The target is an acetyltransferase (GNAT) family protein.

Target sequence: MDLVVRGVRGGDVEWVAELKAAVMRGDLERLGRYEHHRARQLVRDSFGGEHSRVIEADGEAVGSFTARPGEGGLVLEHFYLAAAHQGRGIGTRVLEEVLARADAERVAVRLTVLRGSAARRLYERYGFTVEAEDEVDVRMVRAAVR

Starting minibinder sequence: MSESELESSILDLLQRAFERARRKGPASLEFARIFLEALVDQAEDEEADGEDFERMFRAFAEFAGLSPESADRLREFLLARHGETLEQFLERFA

Folding the sequences together gives this model.
Amino acid sequence: MDLVVRGVRGGDVEWVAELKAAVMRGDLERLGRYEHHRARQLVRDSFGGEHSRVIEADGEAVGSFTARPGEGGLVLEHFYLAAAHQGRGIGTRVLEEVLARADAERVAVRLTVLRGSAARRLYERYGFTVEAEDEVDVRMVRAAVR
Amino acid sequence: MSESELESSILDLLQRAFERARRKGPASLEFARIFLEALVDQAEDEEADGEDFERMFRAFAEFAGLSPESADRLREFLLARHGETLEQFLERFA
């Protein structure tokens, strides 16, 4: 499997917005926070800048992420994968690349998951710990390496 | 054109669009399904924002490679609330 990370092209924002809505709907509904417009609008507002990326597997767009400077380090956001490609190690390979960049820059990495999200276990395996938590969000940080 | 002929025309254009997505790969097919399902839901929601529907529809038409004529026909078919027909179509790609 050939993984390529590329910049955002025309049209990418829309399928990423729909992908987010689809993959997060169950968790958002469980939390009482799913609303059609809002589920998509955050992606439309903030995905697609110079730090946003599309993940391709064997030439097919399969997911997205943003790794931007912020909060004194890197902020990882908009990290979504098509269900057809989950469980194949794509998420871990992308996360490892982001963490390698953070290590080279000697900065922390921060992200947010929904409370109860299965993704939390992946991040904990890679050294993320909970920094703050409320009814909806769990904010996680991986400390800068020396 | 009869209602049956219109319905058959719409199902045929969707079949071709979904087969193109399938040839690209399983994620592309998944995205096509996600788009159409969301459009059906939005078209049938009386409180839905019409601008959201139009934005989503334009994105789907571009993603699926629909000609302007095919896109116009599908758009009108969706807005005429043929959800059951389209849900049955989606089940074939489950």

All structures and binding effects described here are computed, not measured, and may be mistaken.

## Variant 1: D52E

Following D52E, predicted affinity for the target increases relative to the starting design. Asp52, in the binder's third helix, hydrogen-bonds to target His37 and forms a salt bridge with target Arg44. Glutamate keeps both interactions and, being one methylene longer, also reaches target His36. Nearby, binder Asp41 gains contact with His36, binder Met56 moves from that histidine to target Arg40, and binder Arg55 stops resting against target Glu14. Extra reach with the same charge plausibly suits this basic patch, and D52E enters the working design.

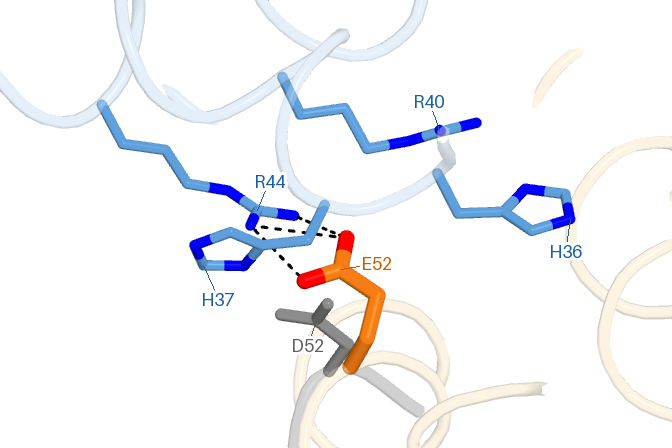
D52E, with the old side chain in gray, the new one in orange, and target His36, His37, Arg40 and Arg44 in blue. In every panel, a dashed line is a polar contact in that particular model; the discussion ignores those that don't recur across predictions.

## Variant 2: P26V

Introducing P26V is predicted to lower binding sharply. Pro26, at the start of the binder's second helix, lies against target Ala84 and His85. The variant cannot be placed reliably on the target, so its contacts are unknown. Proline's ring may supply both a close fit and a backbone constraint that valine lacks. Pro26 stays.

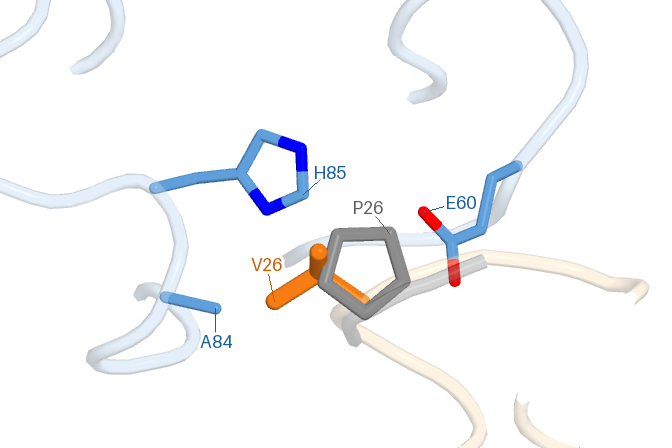
P26V laid onto the earlier design's pose, beside target Glu60, Ala84 and His85.

## Variant 3: E30Q/F31P/A38K

For E30Q/F31P/A38K, the model expects binding to fall steeply. In the binder's second helix, Glu30 hydrogen-bonds to the backbone of target Ala83 and Ala84, Phe31 nestles among target Trp15, Leu19, Val62 and Ala82, and Ala38 grazes target Glu18 and Arg40. No dependable complex emerges, and the changes are dropped. Proline removes the aromatic ring and probably distorts the helix, but its effect cannot be separated from the others.

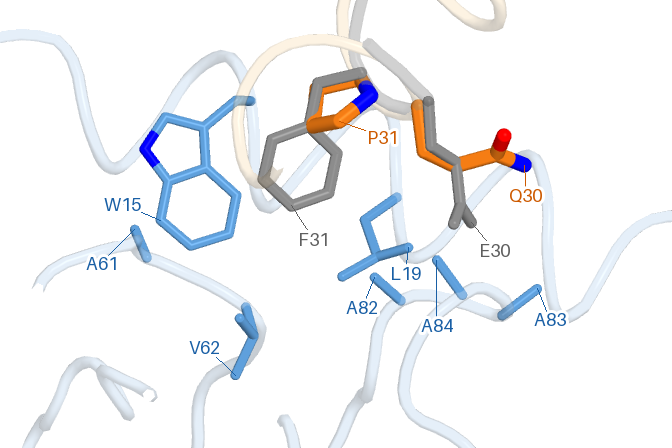
E30Q/F31P laid onto the earlier pose, with target Trp15, Leu19, Val62 and Ala82 to Ala84.

## Variant 4: S28F/F31Q/F35Y

The S28F/F31Q/F35Y variant's predicted engagement with the target fades markedly. Binder Ser28 normally hydrogen-bonds to target Glu60 through both backbone and side chain, while binder Phe35 lies across target Glu14, Trp15 and Glu18. The changes remove the serine hydroxyl, add a hydroxyl to Phe35 and put a polar amide in place of binder Phe31. Any of these could be costly, and the bound arrangement is too uncertain to say which. None is kept.

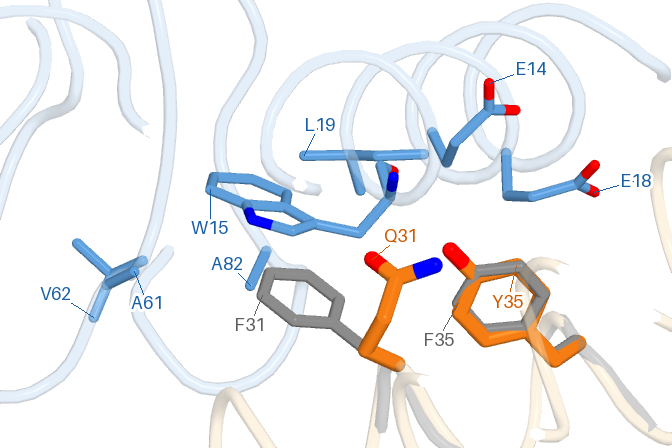
F31Q/F35Y laid onto the earlier pose, with target Glu14, Trp15, Glu18, Leu19, Val62 and Ala82.

## Variant 5: E30M

After E30M, modelled affinity decreases greatly against the working design. Binder Glu30 sits against target Ala82 and Ala83 and accepts hydrogen bonds from the backbone of their loop. Methionine has similar length but no carboxylate, and the variant finds no well-defined position. This suggests that the site needs polar recognition as well as bulk, and Glu30 is retained.

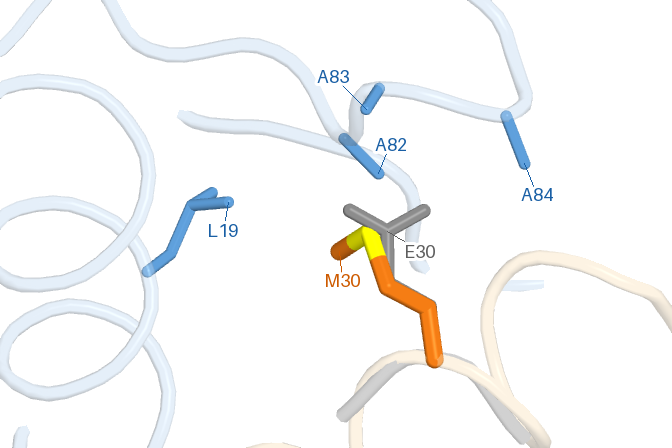
E30M beside target Leu19, Ala82, Ala83 and Ala84.

## Variant 6: E30Q/D45K/M56R

Introducing E30Q/D45K/M56R is expected to lower binding severely. Binder Asp45, in a loop, only brushes target His36, and binder Met56 leans on target Arg40. No trustworthy placement is obtained. Glutamine may be a poorer partner than binder Glu30 for the target backbone, and the new positive charges may be unwelcome near the target's arginines. The working design is unchanged.

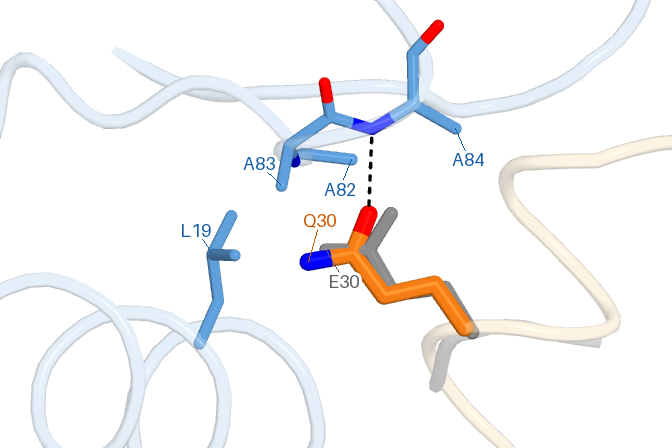
E30Q beside target Leu19, Ala82, Ala83 and Ala84.

## Variant 7: D41E

For D41E, the model expects binding to rise. Asp41, in the binder's second helix, forms a salt bridge with target Arg25 and both touches and hydrogen-bonds to target His36. Glu41 keeps only the salt bridge, while binder Met56 returns from target Arg40 to His36. The contacts alone do not explain the gain, although a longer side chain may meet the arginine with less strain. D41E joins D52E in the working design.

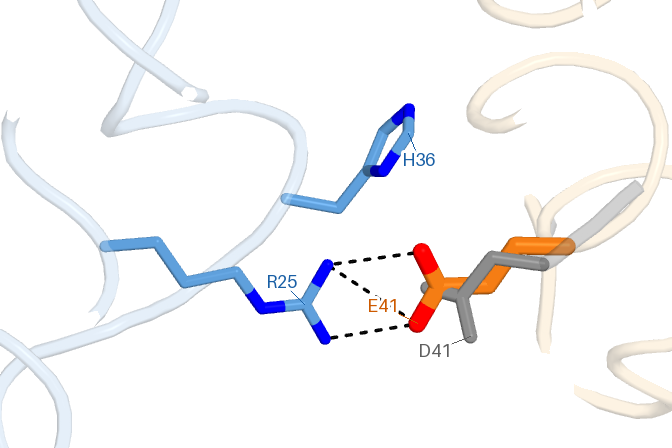
D41E with target Arg25 and His36.

## Variant 8: P26T/I34K/M56S

The P26T/I34K/M56S variant's computed engagement drops far below that of the working design. The binder loses Pro26 again, and Ile34, which rests against target Glu18 and Ala22, becomes charged. Serine also shortens the side chain with which binder Met56 reaches target His36. The complex is poorly defined, so lost nonpolar contact is only a possible explanation. The changes are discarded.

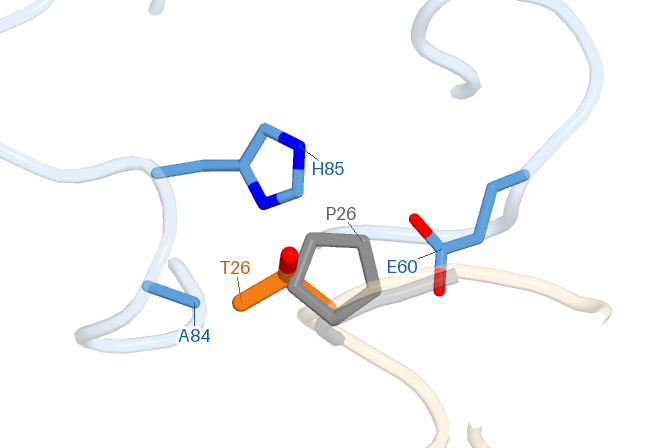
P26T laid onto the earlier pose, beside target Glu60, Ala84 and His85.

## Variant 9: Q42M

Following Q42M, predicted affinity decreases. Gln42, in the binder's second helix, lies against target His36 and hydrogen-bonds to it, whereas methionine keeps the contact without the bond. Binder Glu41 gains contact with this histidine, but binder Glu52 and Met56 lose it, the latter shifting to target Arg40. In these surroundings, the rearrangement apparently fails to repay the lost hydrogen bond. The working design keeps Gln42.

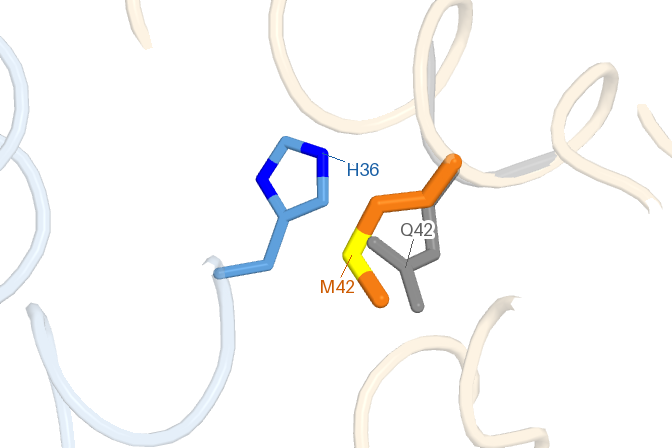
Q42M with target His36.

## Variant 10: M56L

Introducing M56L is predicted to leave binding essentially intact. Leucine at this third-helix position meets target Glu18 instead of target His36, and binder Glu52 gains a hydrogen bond to the histidine. The exchanges seem to balance, suggesting that methionine itself is dispensable. With no clear advantage, the change is not adopted.

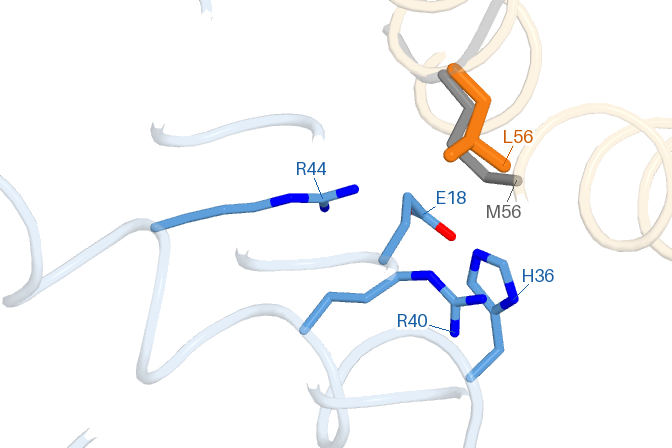
M56L among target Glu18, His36, Arg40 and Arg44.

## Variant 11: A38V

For A38V, the model expects a large fall in binding. Binder Ala38 makes only glancing contact with target Glu18, His36 and Arg40, yet the valine variant has no reliable bound arrangement. A branched side chain may crowd the interface, and valine also favors helices less than alanine does. Light contact need not mean spare room, and Ala38 stays.

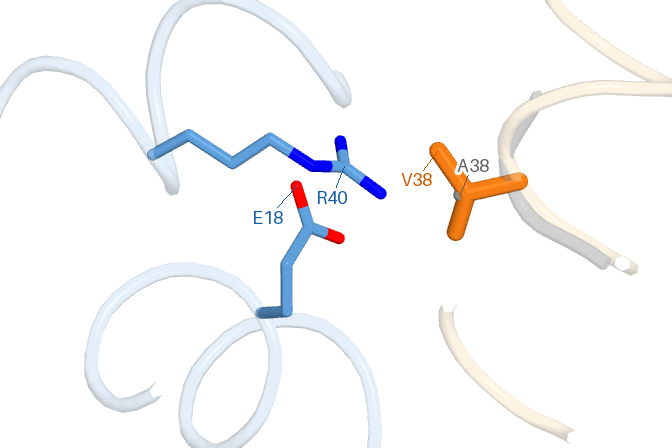
A38V with target Glu18 and Arg40.

## Variant 12: K24R/I34E/M56E

The K24R/I34E/M56E variant's modelled engagement weakens drastically. Lys24, in the binder's first helix, only skims target Glu60, and arginine preserves its charge. The other changes replace the binder's nonpolar Ile34 and Met56 with carboxylates near target Glu18. Repulsion is a reasonable suspicion, but there is no credible complex to confirm it. The set is rejected.

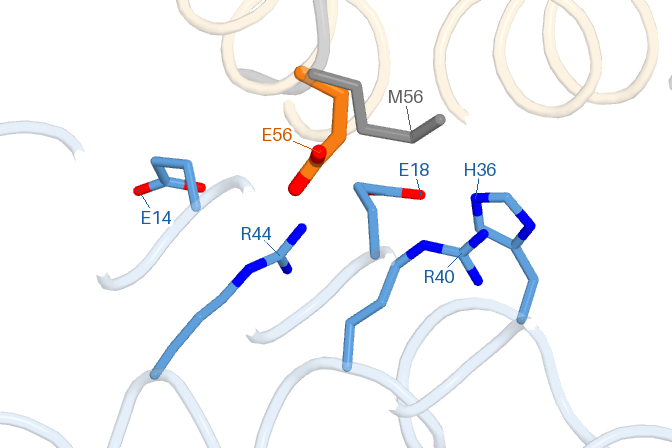
M56E laid onto the earlier pose, among target Glu14, Glu18, His36, Arg40 and Arg44.

## Variant 13: E30D/F31G/E41M

With E30D/F31G/E41M, computed affinity decreases steeply. The changes shorten binder Glu30's reach toward the target backbone, take binder Phe31 out of its hydrophobic pocket and remove the charge that pairs with target Arg25. The variant's position is unresolved, and the loss cannot be assigned to any one change. None is carried forward.

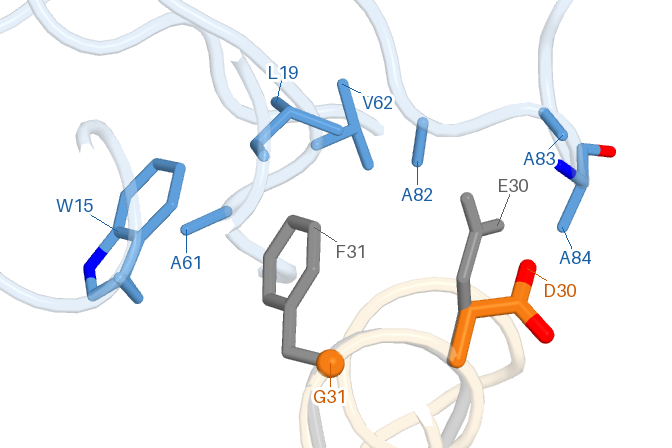
E30D/F31G laid onto the earlier pose, with target Trp15, Leu19, Val62 and Ala82 to Ala84.

## Variant 14: P68D

Introducing P68D is expected to leave binding about the same. Neither proline nor aspartate at this position in the binder's fourth helix makes lasting contact with the target, which probably explains the indifference. The working design keeps Pro68.

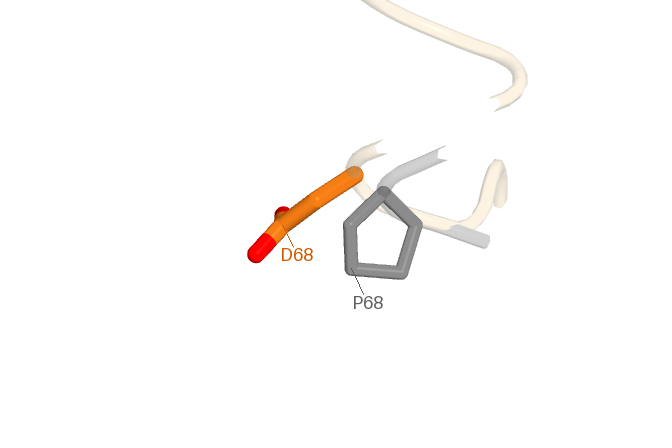
P68D, with no target residue close enough to be drawn.

## Variant 15: Q42M/M56T/A59G

For Q42M/M56T/A59G, the model expects binding to rise. Binder Met42 now lies against both His36 and Arg40 of the target. In the binder's third helix, Thr56 gives up methionine's contact with His36 and merely grazes target Glu18, Arg40 and Arg44, while Gly59 retains little of alanine's contact with target Glu14. Binder Glu41 gains contact with His36, and binder Glu52 adds a salt bridge to Arg40, although it also approaches the like charge of Glu18.

Q42M alone lowers predicted binding on the same background, so context matters. The smaller residues may let target Arg40 settle against binder Met42 and Glu52, but their separate contributions are unknown. All three changes enter the working design.

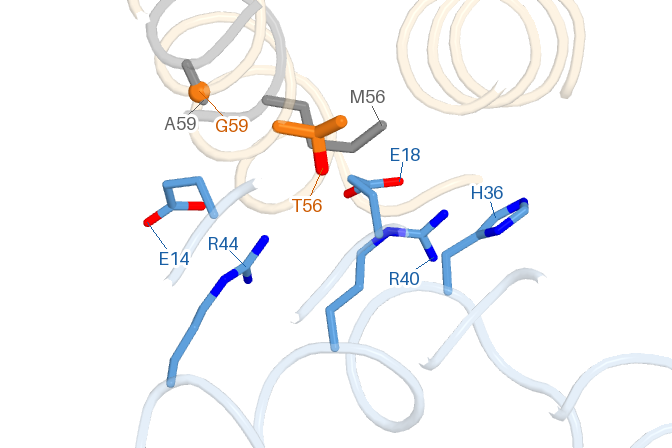
M56T/A59G with target Glu14, Glu18, His36, Arg40 and Arg44.

## Variant 16: F63W/A80G/R81G

The F63W/A80G/R81G variant's predicted engagement remains roughly steady. Phe63, in the binder's third helix, contacts target Trp15, and the larger tryptophan does the same without finding another partner. Binder positions 80 and 81 have no persistent target contact before or after. The changes are not adopted.

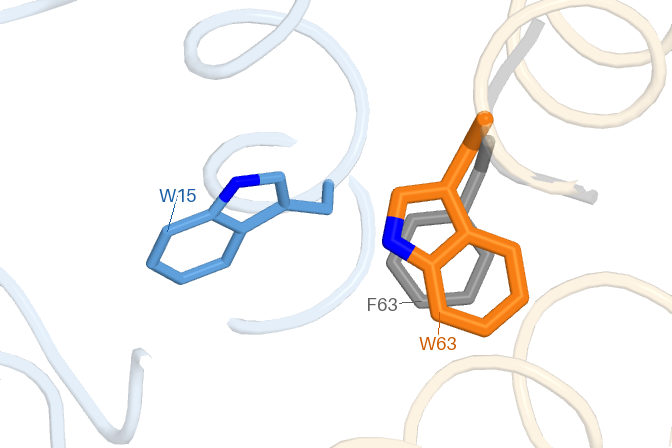
F63W with target Trp15.

## The resulting design

The best design overall is variant 15, which carries D41E/Q42M/D52E/M56T/A59G. It is predicted to bind far better than the starting design, and its interface is modelled with confidence.

Final sequence: MSESELESSILDLLQRAFERARRKGPASLEFARIFLEALVEMAEDEEADGEEFERTFRGFAEFAGLSPESADRLREFLLARHGETLEQFLERFA

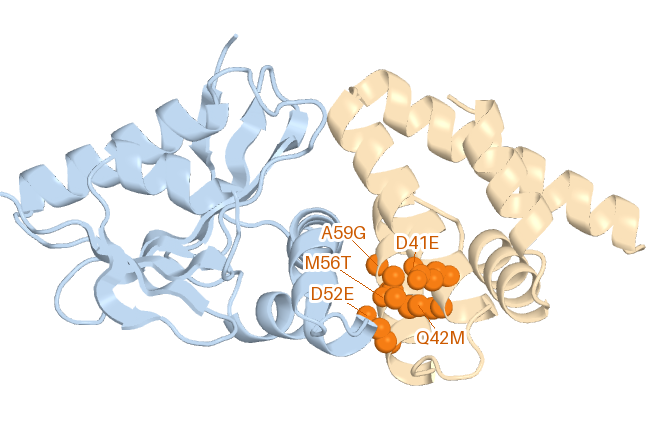
The whole final complex, with the target in pale blue, the binder in pale orange and the side chains that differ from the start as orange spheres.

## What the target asks of a binder

The predictions favor preserving the binding face of the binder's second helix. Single changes support proline at 26 against target Ala84 and His85, glutamate at 30 for the backbone of target Ala83 and Ala84, and a small alanine at 38. Binder Ala27 and Ser28 hydrogen-bond to target Glu60, while hydrophobic Phe31, Ile34 and Phe35 cover the target helix around Trp15. The case for these rests on contacts and combined changes only.

Toward target Arg25, His36, His37, Arg40 and Arg44, the predictions prefer glutamate to aspartate at binder positions 41 and 52. Methionine at binder position 42 is favored alongside Thr56 and Gly59, but not alone, and either phenylalanine or tryptophan serves at 63. The predictions argue against replacing Pro26 or Glu30 and against enlarging Ala38. Less conclusively, they also disfavor removing the ring at binder position 31 or putting charge at 34 or 56.